Interviewer: The binder covers a strand edge and the adjoining loops near the N-terminus of a bacterial maltose O-acetyltransferase.

The target sequence is: MAPLPIGDNVFFNNDCAVHAIKEVRIGSETIFGENVRVYDHNHRFADEKEAIKGQGYSTASVVIGEHCWIGSNVTILKGATIGDNCVIGAGCVIAENIPSNTVVRLEQQLLKEEVRHD

The starting 64-residue minibinder is: MEEEIKYLVVRDKNGRRLLEITGPESDLEAVYEKIRRLFEARPDVEVKDVEIITEEEAEALEAQ

Predicted complex (target, then binder):
Amino acid sequence: MAPLPIGDNVFFNNDCAVHAIKEVRIGSETIFGENVRVYDHNHRFADEKEAIKGQGYSTASVVIGEHCWIGSNVTILKGATIGDNCVIGAGCVIAENIPSNTVVRLEQQLLKEEVRHD
Amino acid sequence: MEEEIKYLVVRDKNGRRLLEITGPESDLEAVYEKIRRLFEARPDVEVKDVEIITEEEAEALEAQ
């Protein structure tokens, strides 16, 4: 089991971060936009009587396939699997399994209100 | 004893972070040359540093 297998010809645009405490795998020819975040962990809070930092991490592998385009500002969370030949739209948060040959788009609904002046 | 978590940091000539990889030191050491080669193959950036540093050192860089 390779500890941090990153394939050939992977492109990381500016300011990407990969947190690979357990395992992150990235396939060849995958392109990342700016400011992509990959986390194979989060803080554990299984014991209500202890501070979060003192409880360590909850981890699960992240797998990103070959020939993917991961848009800017995407966050990929622990346990996510992205298959080969996927396009992940900018700003998405991925915490699930995305099958190969899939395009994921973020749908946004804005709430707009006037500024109140009391 | 558990292995120390460290930070592999790639910065450009202006000190801006291009990539940060966090993980056990041995994992970062194993991938270090791959990461260096990925950035050396790019004409669009001028890399200043590819370093494996401690958490304290990484925090000091971000405090600037």
């Amino acid at each position: 089991m390779a500890p941090l297998p990153i394939g050939d010809n992977v492109f990381f645009n500016n300011d990407c971060a990969v947190h690979a405490i357990k395992e992150v795998r990235i396939g060849s020819e995958t392109i990342f936009g700016e400011n992509v975040r990959v986390y194979d962990h989060n803080h554990r809070f299984a014991d209500e009587k202890e501070a979060i930092k003192g409880q360590g991490y909850s981890t699960a592998s992240v797998v990103i396939g070959e020939h993917c385009w991961i848009g800017s500002n995407v966050t990929i969370l622990k346990g996510a699997t992205i298959g080969d030949n996927c396009v992940i739209g900018a700003g998405c948060v991925i915490a699930e399994n995305i099958p190969s040959n899939t395009v994921v788009r973020l749908e946004q609904q804005l709430l707009k209100e006037e500024v109140r002046h009391d | 004893m558990e292995e120390e978590i460290k930070y592999l940091v790639v910065r450009d000539k202006n000190g801006r972070r291009l990539l940060e990889i966090t993980g056990p030191e041995s994992d970062l050491e194993a991938v270090y040359e791959k990461i260096r080669r990925l950035f050396e193959a790019r004409p669009d950036v001028e890399v200043k540093d590819v370093e494996i540093i401690t958490e304290e050192e990484a925090e000091a860089l971000e405090a600037q």

How do they meet?

Designer: The binder's second strand pairs with the target's backbone from Asp15 to Ala20, while its first helix lies over the stretch from Pro3 to Phe12. All structures and binding changes here are computed, not measured. Each trial mutates the template, meaning the best design so far.

Interviewer: Take K34T+R42F, in that helix. Lys34 forms a salt bridge with target Asp8, and Arg42 touches target Phe11 and hydrogen-bonds to the Phe12 backbone. Does this hurt or help?

Designer: It hurts predicted binding. Thr34 only grazes target Ile6, and Phe42 rests on target Val10 and Phe11. The greasy contact apparently cannot make up for the lost polar bonds.

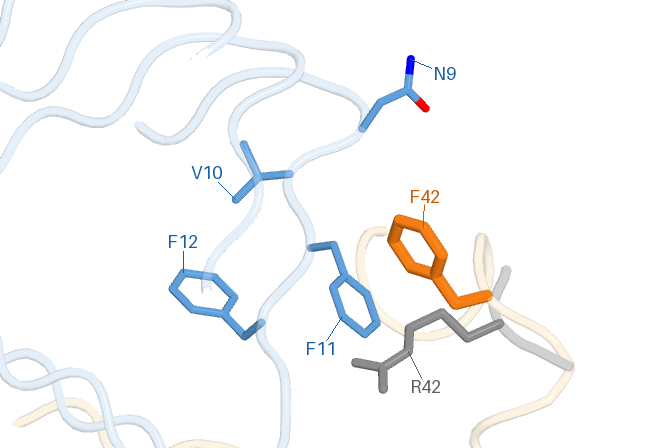
R42F beside target Val10, Phe11 and Phe12, with the old side chain gray, the new one orange and target residues blue. These views use one predicted model apiece and draw its polar contacts as dashes; the text counts only contacts that most of the models share.

Interviewer: Loop residue Arg17 pairs with target Asp15 by backbone and charge, but sits near the target's positive Arg37. Tyr32 makes no lasting contact. Would R17S+Y32K outcompete the template?

Designer: Plausibly not; the predictions look evenly matched, so the template stays. Ser17 keeps the backbone bond, and shedding an attraction and a repulsion together may cancel out.

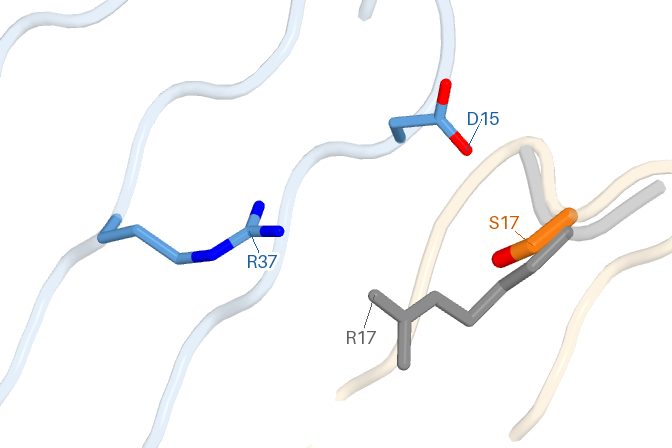
R17S with target Asp15 and Arg37.

Interviewer: Does I5G+L18I+E20Q raise binding? Ile5, in the first strand, touches target Ile21, while Leu18 and Glu20 supply backbone bonds to the target's edge.

Designer: It doesn't; predicted binding falls. The strand pairing survives, but Gly5 loses its contact and the binder's Arg16 takes over the salt bridge to target Asp15. Glycine may also loosen the binder's sheet.

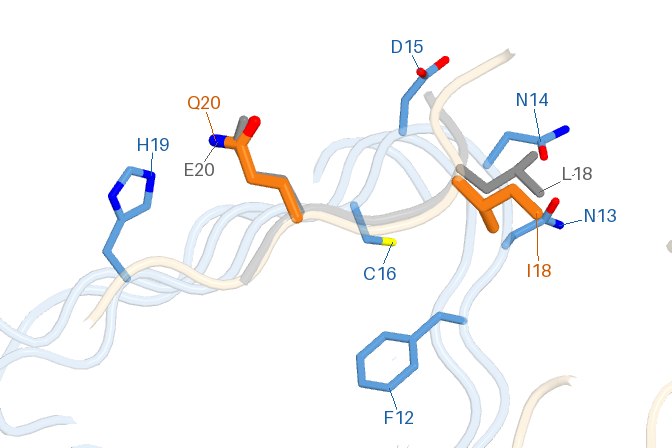
L18I and E20Q near target Asp15, Cys16 and His19.

Interviewer: In the helix, Asp27 touches target Pro3, and Leu38 lies on target Asn9 and Val10. Loop residue Asp44 brushes target Phe11. Does D27L+L38E+D44Y hurt or help?

Designer: It hurts badly in the model. Leu27 touches target Ala20, Tyr44 finds no steady partner, and Glu38 puts a negative charge near target Asp8. Trading packing for repulsion is a likely culprit.

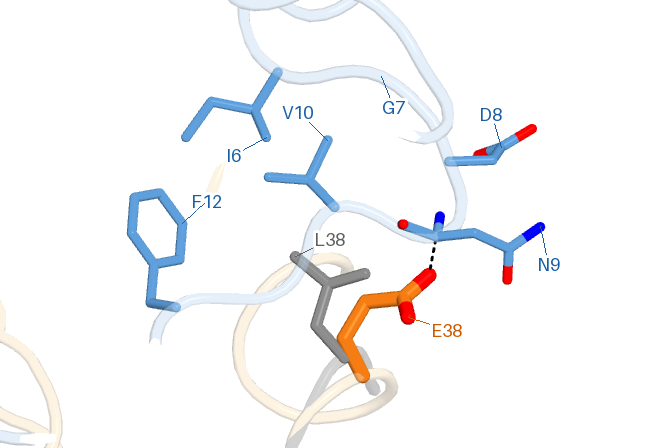
L38E near target Asp8, Asn9 and Val10.

Interviewer: Would L19E+K34R+L38K beat the template? Besides the helix contacts around target Asp8 and Val10, it changes strand residue Leu19, which sits against target Phe12 and Cys16.

Designer: No, it is predicted to lose by far. The model cannot place this binder reliably, so there are no contacts to read. Charges replacing leucines on a hydrophobic surface are probably costly to bury.

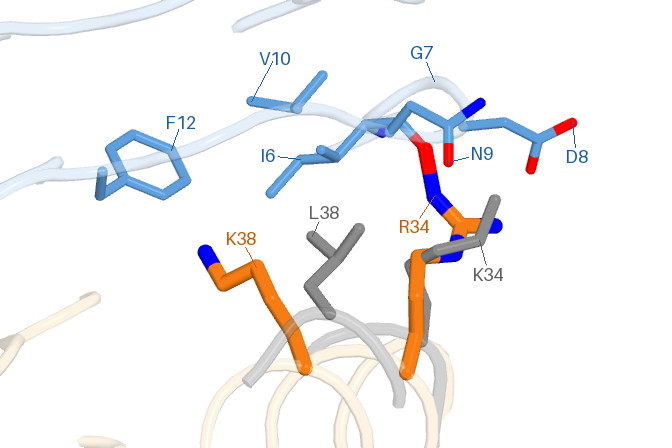
L38K and K34R with target Ile6, Asp8 and Val10.

Interviewer: Does D27V+E46K raise binding? Asp27 meets target Pro3, and loop residue Glu46 has no regular partner.

Designer: It doesn't; predicted binding is flat, and neither mutation is kept. Val27 touches target Leu4, a sensible match that brings no evident gain here. Lys46 stays out of contact.

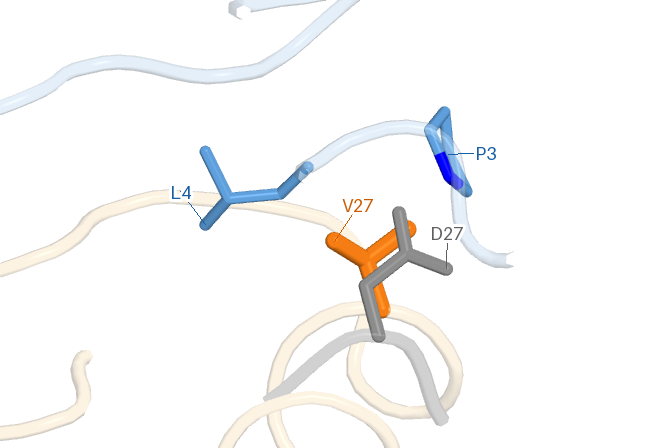
D27V beside target Pro3 and Leu4.

Interviewer: L18F+L19Y puts rings in the pairing strand, where Leu18 bonds to the backbone of target Asp15 and Cys16, and Leu19 meets target Phe12. Hurt or help?

Designer: It hurts predicted binding severely, and no dependable binding arrangement emerges. The rings may be too bulky to let the strands close together.

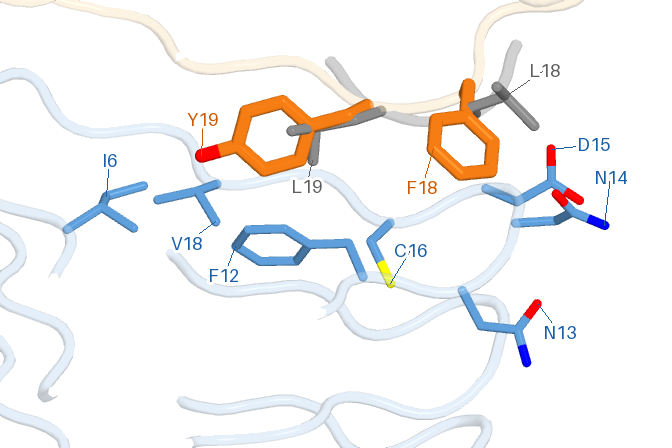
L19Y and L18F near target Phe12, Asp15 and Cys16.

Interviewer: Thr22 bonds to the backbone of target Val18 and Ala20 and leans on His19. Helix residue Leu28 just reaches target Leu4. Would T22N+L28F win?

Designer: No, it is expected to lose heavily. Asn22 keeps those contacts and adds a bond to target Ala20, but Phe28 has no stable contact. The binder's Ile21 and Val31 lose target Val18 and Ile6 respectively, so disturbed packing may outweigh the extra bond.

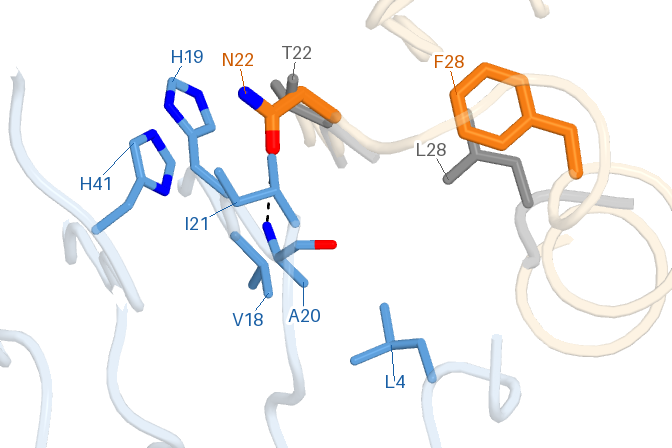
T22N and L28F near target Leu4, His19 and Ala20.

Interviewer: Does V31I+L38S raise binding? Helix residue Val31 covers target Leu4 and Ile6, and Leu38 covers target Asn9 and Val10.

Designer: No, the prediction drops. Ile31 retains only Ile6, and Ser38 swaps packing for a hydrogen bond to the Val10 backbone. The binder's Arg17 also lets go of target Asp15, suggesting a shifted fit.

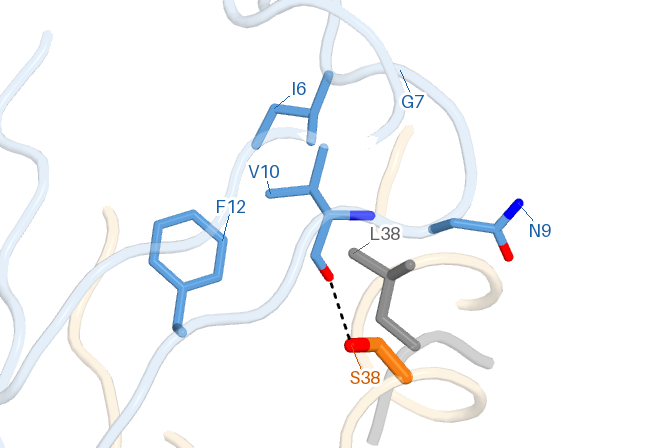
L38S near target Asn9 and Val10.

Interviewer: R17S+D27V+F39M revisits the positions by target Asp15 and Pro3, and changes helix residue Phe39, which lies against target Phe12. Hurt or help?

Designer: It helps predicted binding, and this becomes the template. Ser17 keeps its backbone bond, Val27 covers target Pro3 and Leu4, and Met39 still meets Phe12. Lys34 gains a bond to the target's Gly7 backbone, and Arg42 reaches target Asn13 and Asn14. Flexible methionine may let the helix settle. R17S and D27V made no difference in earlier pairings, but F39M is never tried alone, so the credit stays shared.

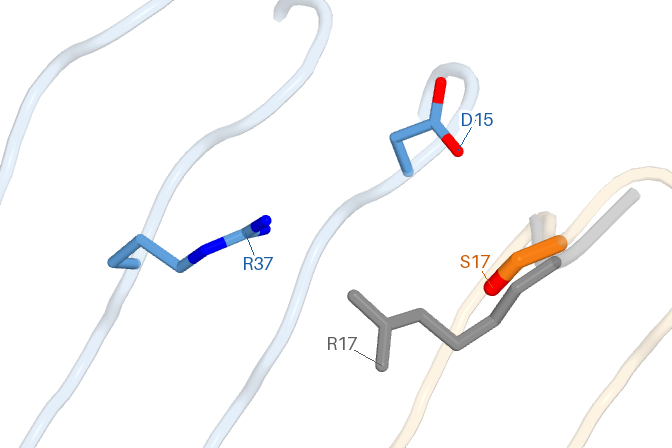
R17S alongside target Asp15 and Arg37.

Interviewer: Lys34 now bonds to the target backbone at Ile6 and Gly7, as well as to Asp8. Leu38 holds its patch, and Arg42 spans target Phe11 to Asn14. Would K34R+L38F+R42K outcompete this template?

Designer: No, the model has it far behind. Arg34 keeps the salt bridge but loses the Ile6 bond, Phe38 trades target Asn9 for Ile6, and Lys42 loses Asn13. Those modest changes don't fully explain the drop, though the ring may crowd the helix.

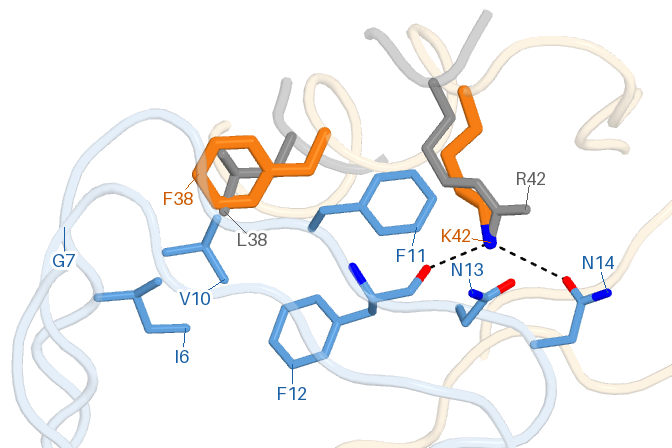
R42K and L38F near target Ile6, Val10, Phe11 and Asn14.

Interviewer: Does L18M+K34F raise binding? It alters the strand's pairing position at target Asp15 and Cys16, and the lysine that bonds to the target's Asp8 loop.

Designer: It doesn't; computed binding falls sharply. Met18 loses the Cys16 bond, and Phe34 merely rests on target Ile6. A phenyl ring offers that loop no hydrogen bonds, so both strand and helix probably lose grip.

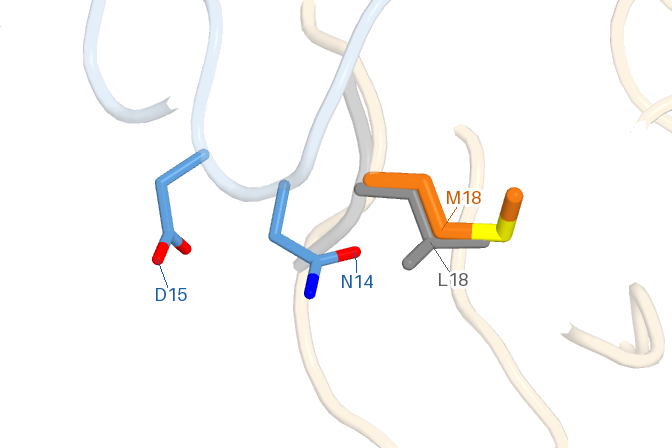
L18M beside target Asn14 and Asp15.

Interviewer: E2W+K34Q changes that same lysine, plus Glu2, which has no steady target contact. Hurt or help?

Designer: Neither, by prediction, so the template stands. Trp2 stays clear, and Gln34 bonds only to the target's Ile6 backbone. The salt bridge thus seems dispensable here, perhaps because glutamine still donates a hydrogen bond.

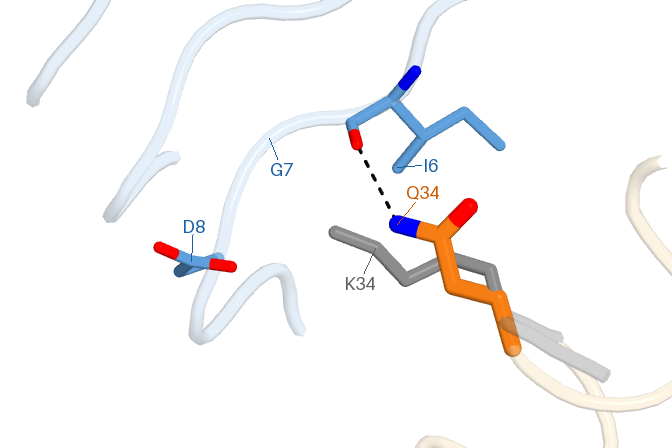
K34Q with target Ile6, Gly7 and Asp8.

Interviewer: Would M1S+P43G outcompete the template? Both are loop positions without lasting target contact.

Designer: Yes, the prediction suggests it would, and both mutations are carried forward. Neither new residue engages the target, so contacts don't explain it. Glycine might relax the turn after the binder's Arg42, but that is a guess.

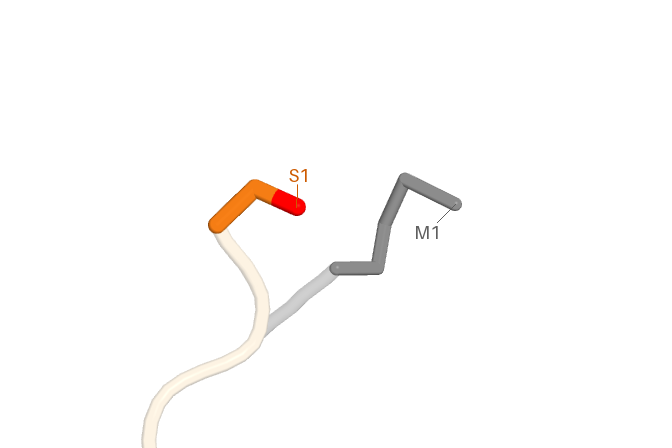
M1S, with the old binder laid onto the new pose and no target residue close enough to draw.

Interviewer: Does L18F+L19M+V27A raise binding? Leu18 now touches target Asn14 besides pairing with the edge, Leu19 meets target Phe12 and Cys16, and Val27 covers target Pro3 and Leu4.

Designer: No, it lowers predicted binding. Met19 keeps its partners, but Phe18 loses Asn14 and the Cys16 bond, and Ala27 loses Leu4. The binder's Ser17 also unpairs from target Asp15. Frayed pairing and thinner packing are likely causes.

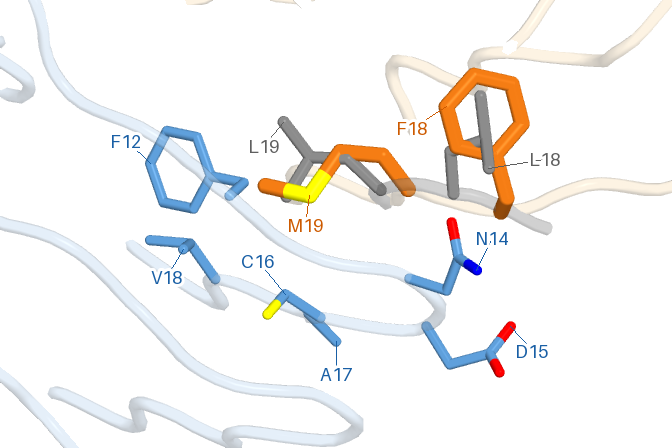
L18F and L19M near target Phe12, Asn14, Asp15 and Cys16.

Interviewer: K34I+L38Y replaces the lysine bonded to target Ile6, Gly7 and Asp8, and the leucine on target Asn9 and Val10. Hurt or help?

Designer: It hurts greatly in the prediction. Tyr38 bonds to the target backbone at Gly7 and Asn9 and touches Asp8 and Val10, but Ile34 holds nothing steadily. Tyrosine apparently cannot compensate for the lysine, and its bulk may itself be a burden.

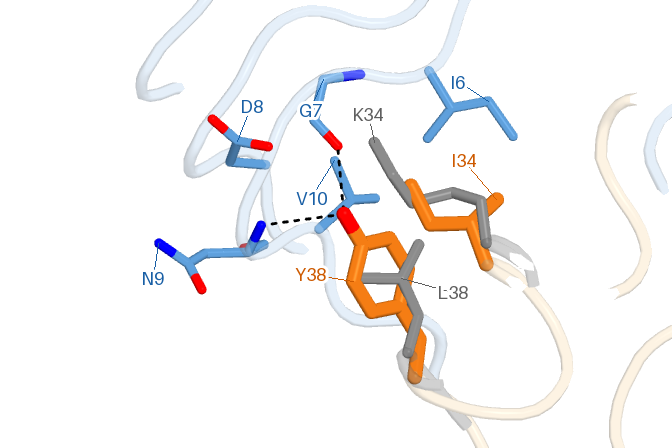
L38Y and K34I along target Ile6 to Val10.

Interviewer: Which design comes out best overall?

Designer: The one carrying M1S+R17S+D27V+F39M+P43G, which is predicted to bind better than the start, with a confidently modelled interface.

Its sequence is: SEEEIKYLVVRDKNGRSLLEITGPESVLEAVYEKIRRLMEARGDVEVKDVEIITEEEAEALEAQ

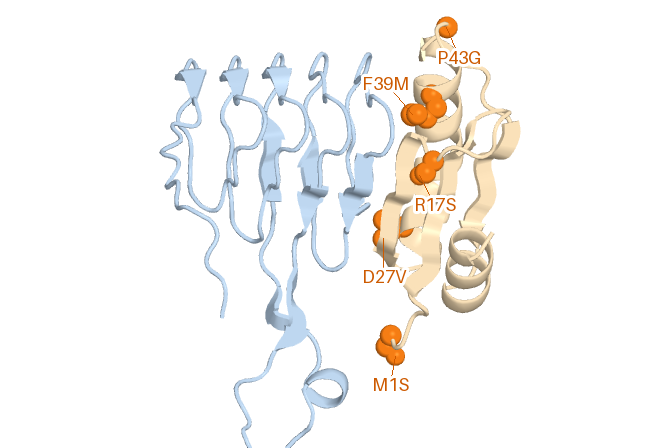
The final complex, with the target pale blue, the binder pale orange and side chains that differ from the start as orange spheres.

Interviewer: So what does this target want from a binder?

Designer: The predictions favor unbroken backbone pairing between binder positions 17 to 22 and the target's edge. Along that strand they favor leucines at 18 and 19, Ile21 against target Leu4 and Val18, and Thr22 against target His19, with Ile5 next door covering target Ile21. Position 17 needs no charge.

On the helix, they favor moderately sized hydrophobic side chains: Val27 and Val31 by target Leu4, Leu38 on target Val10, and Met39 on target Phe12. Position 34 suits a long hydrogen-bond donor, lysine or glutamine, facing the target's Ile6 to Asp8 loop, and Arg42 suits the target's Phe11 to Asn14 stretch.

They disfavor charges or rings at 19 and 38, serine at 38, and short or hydrophobic residues at 34. Since the mutations always come in groups, each preference is an inference about its position.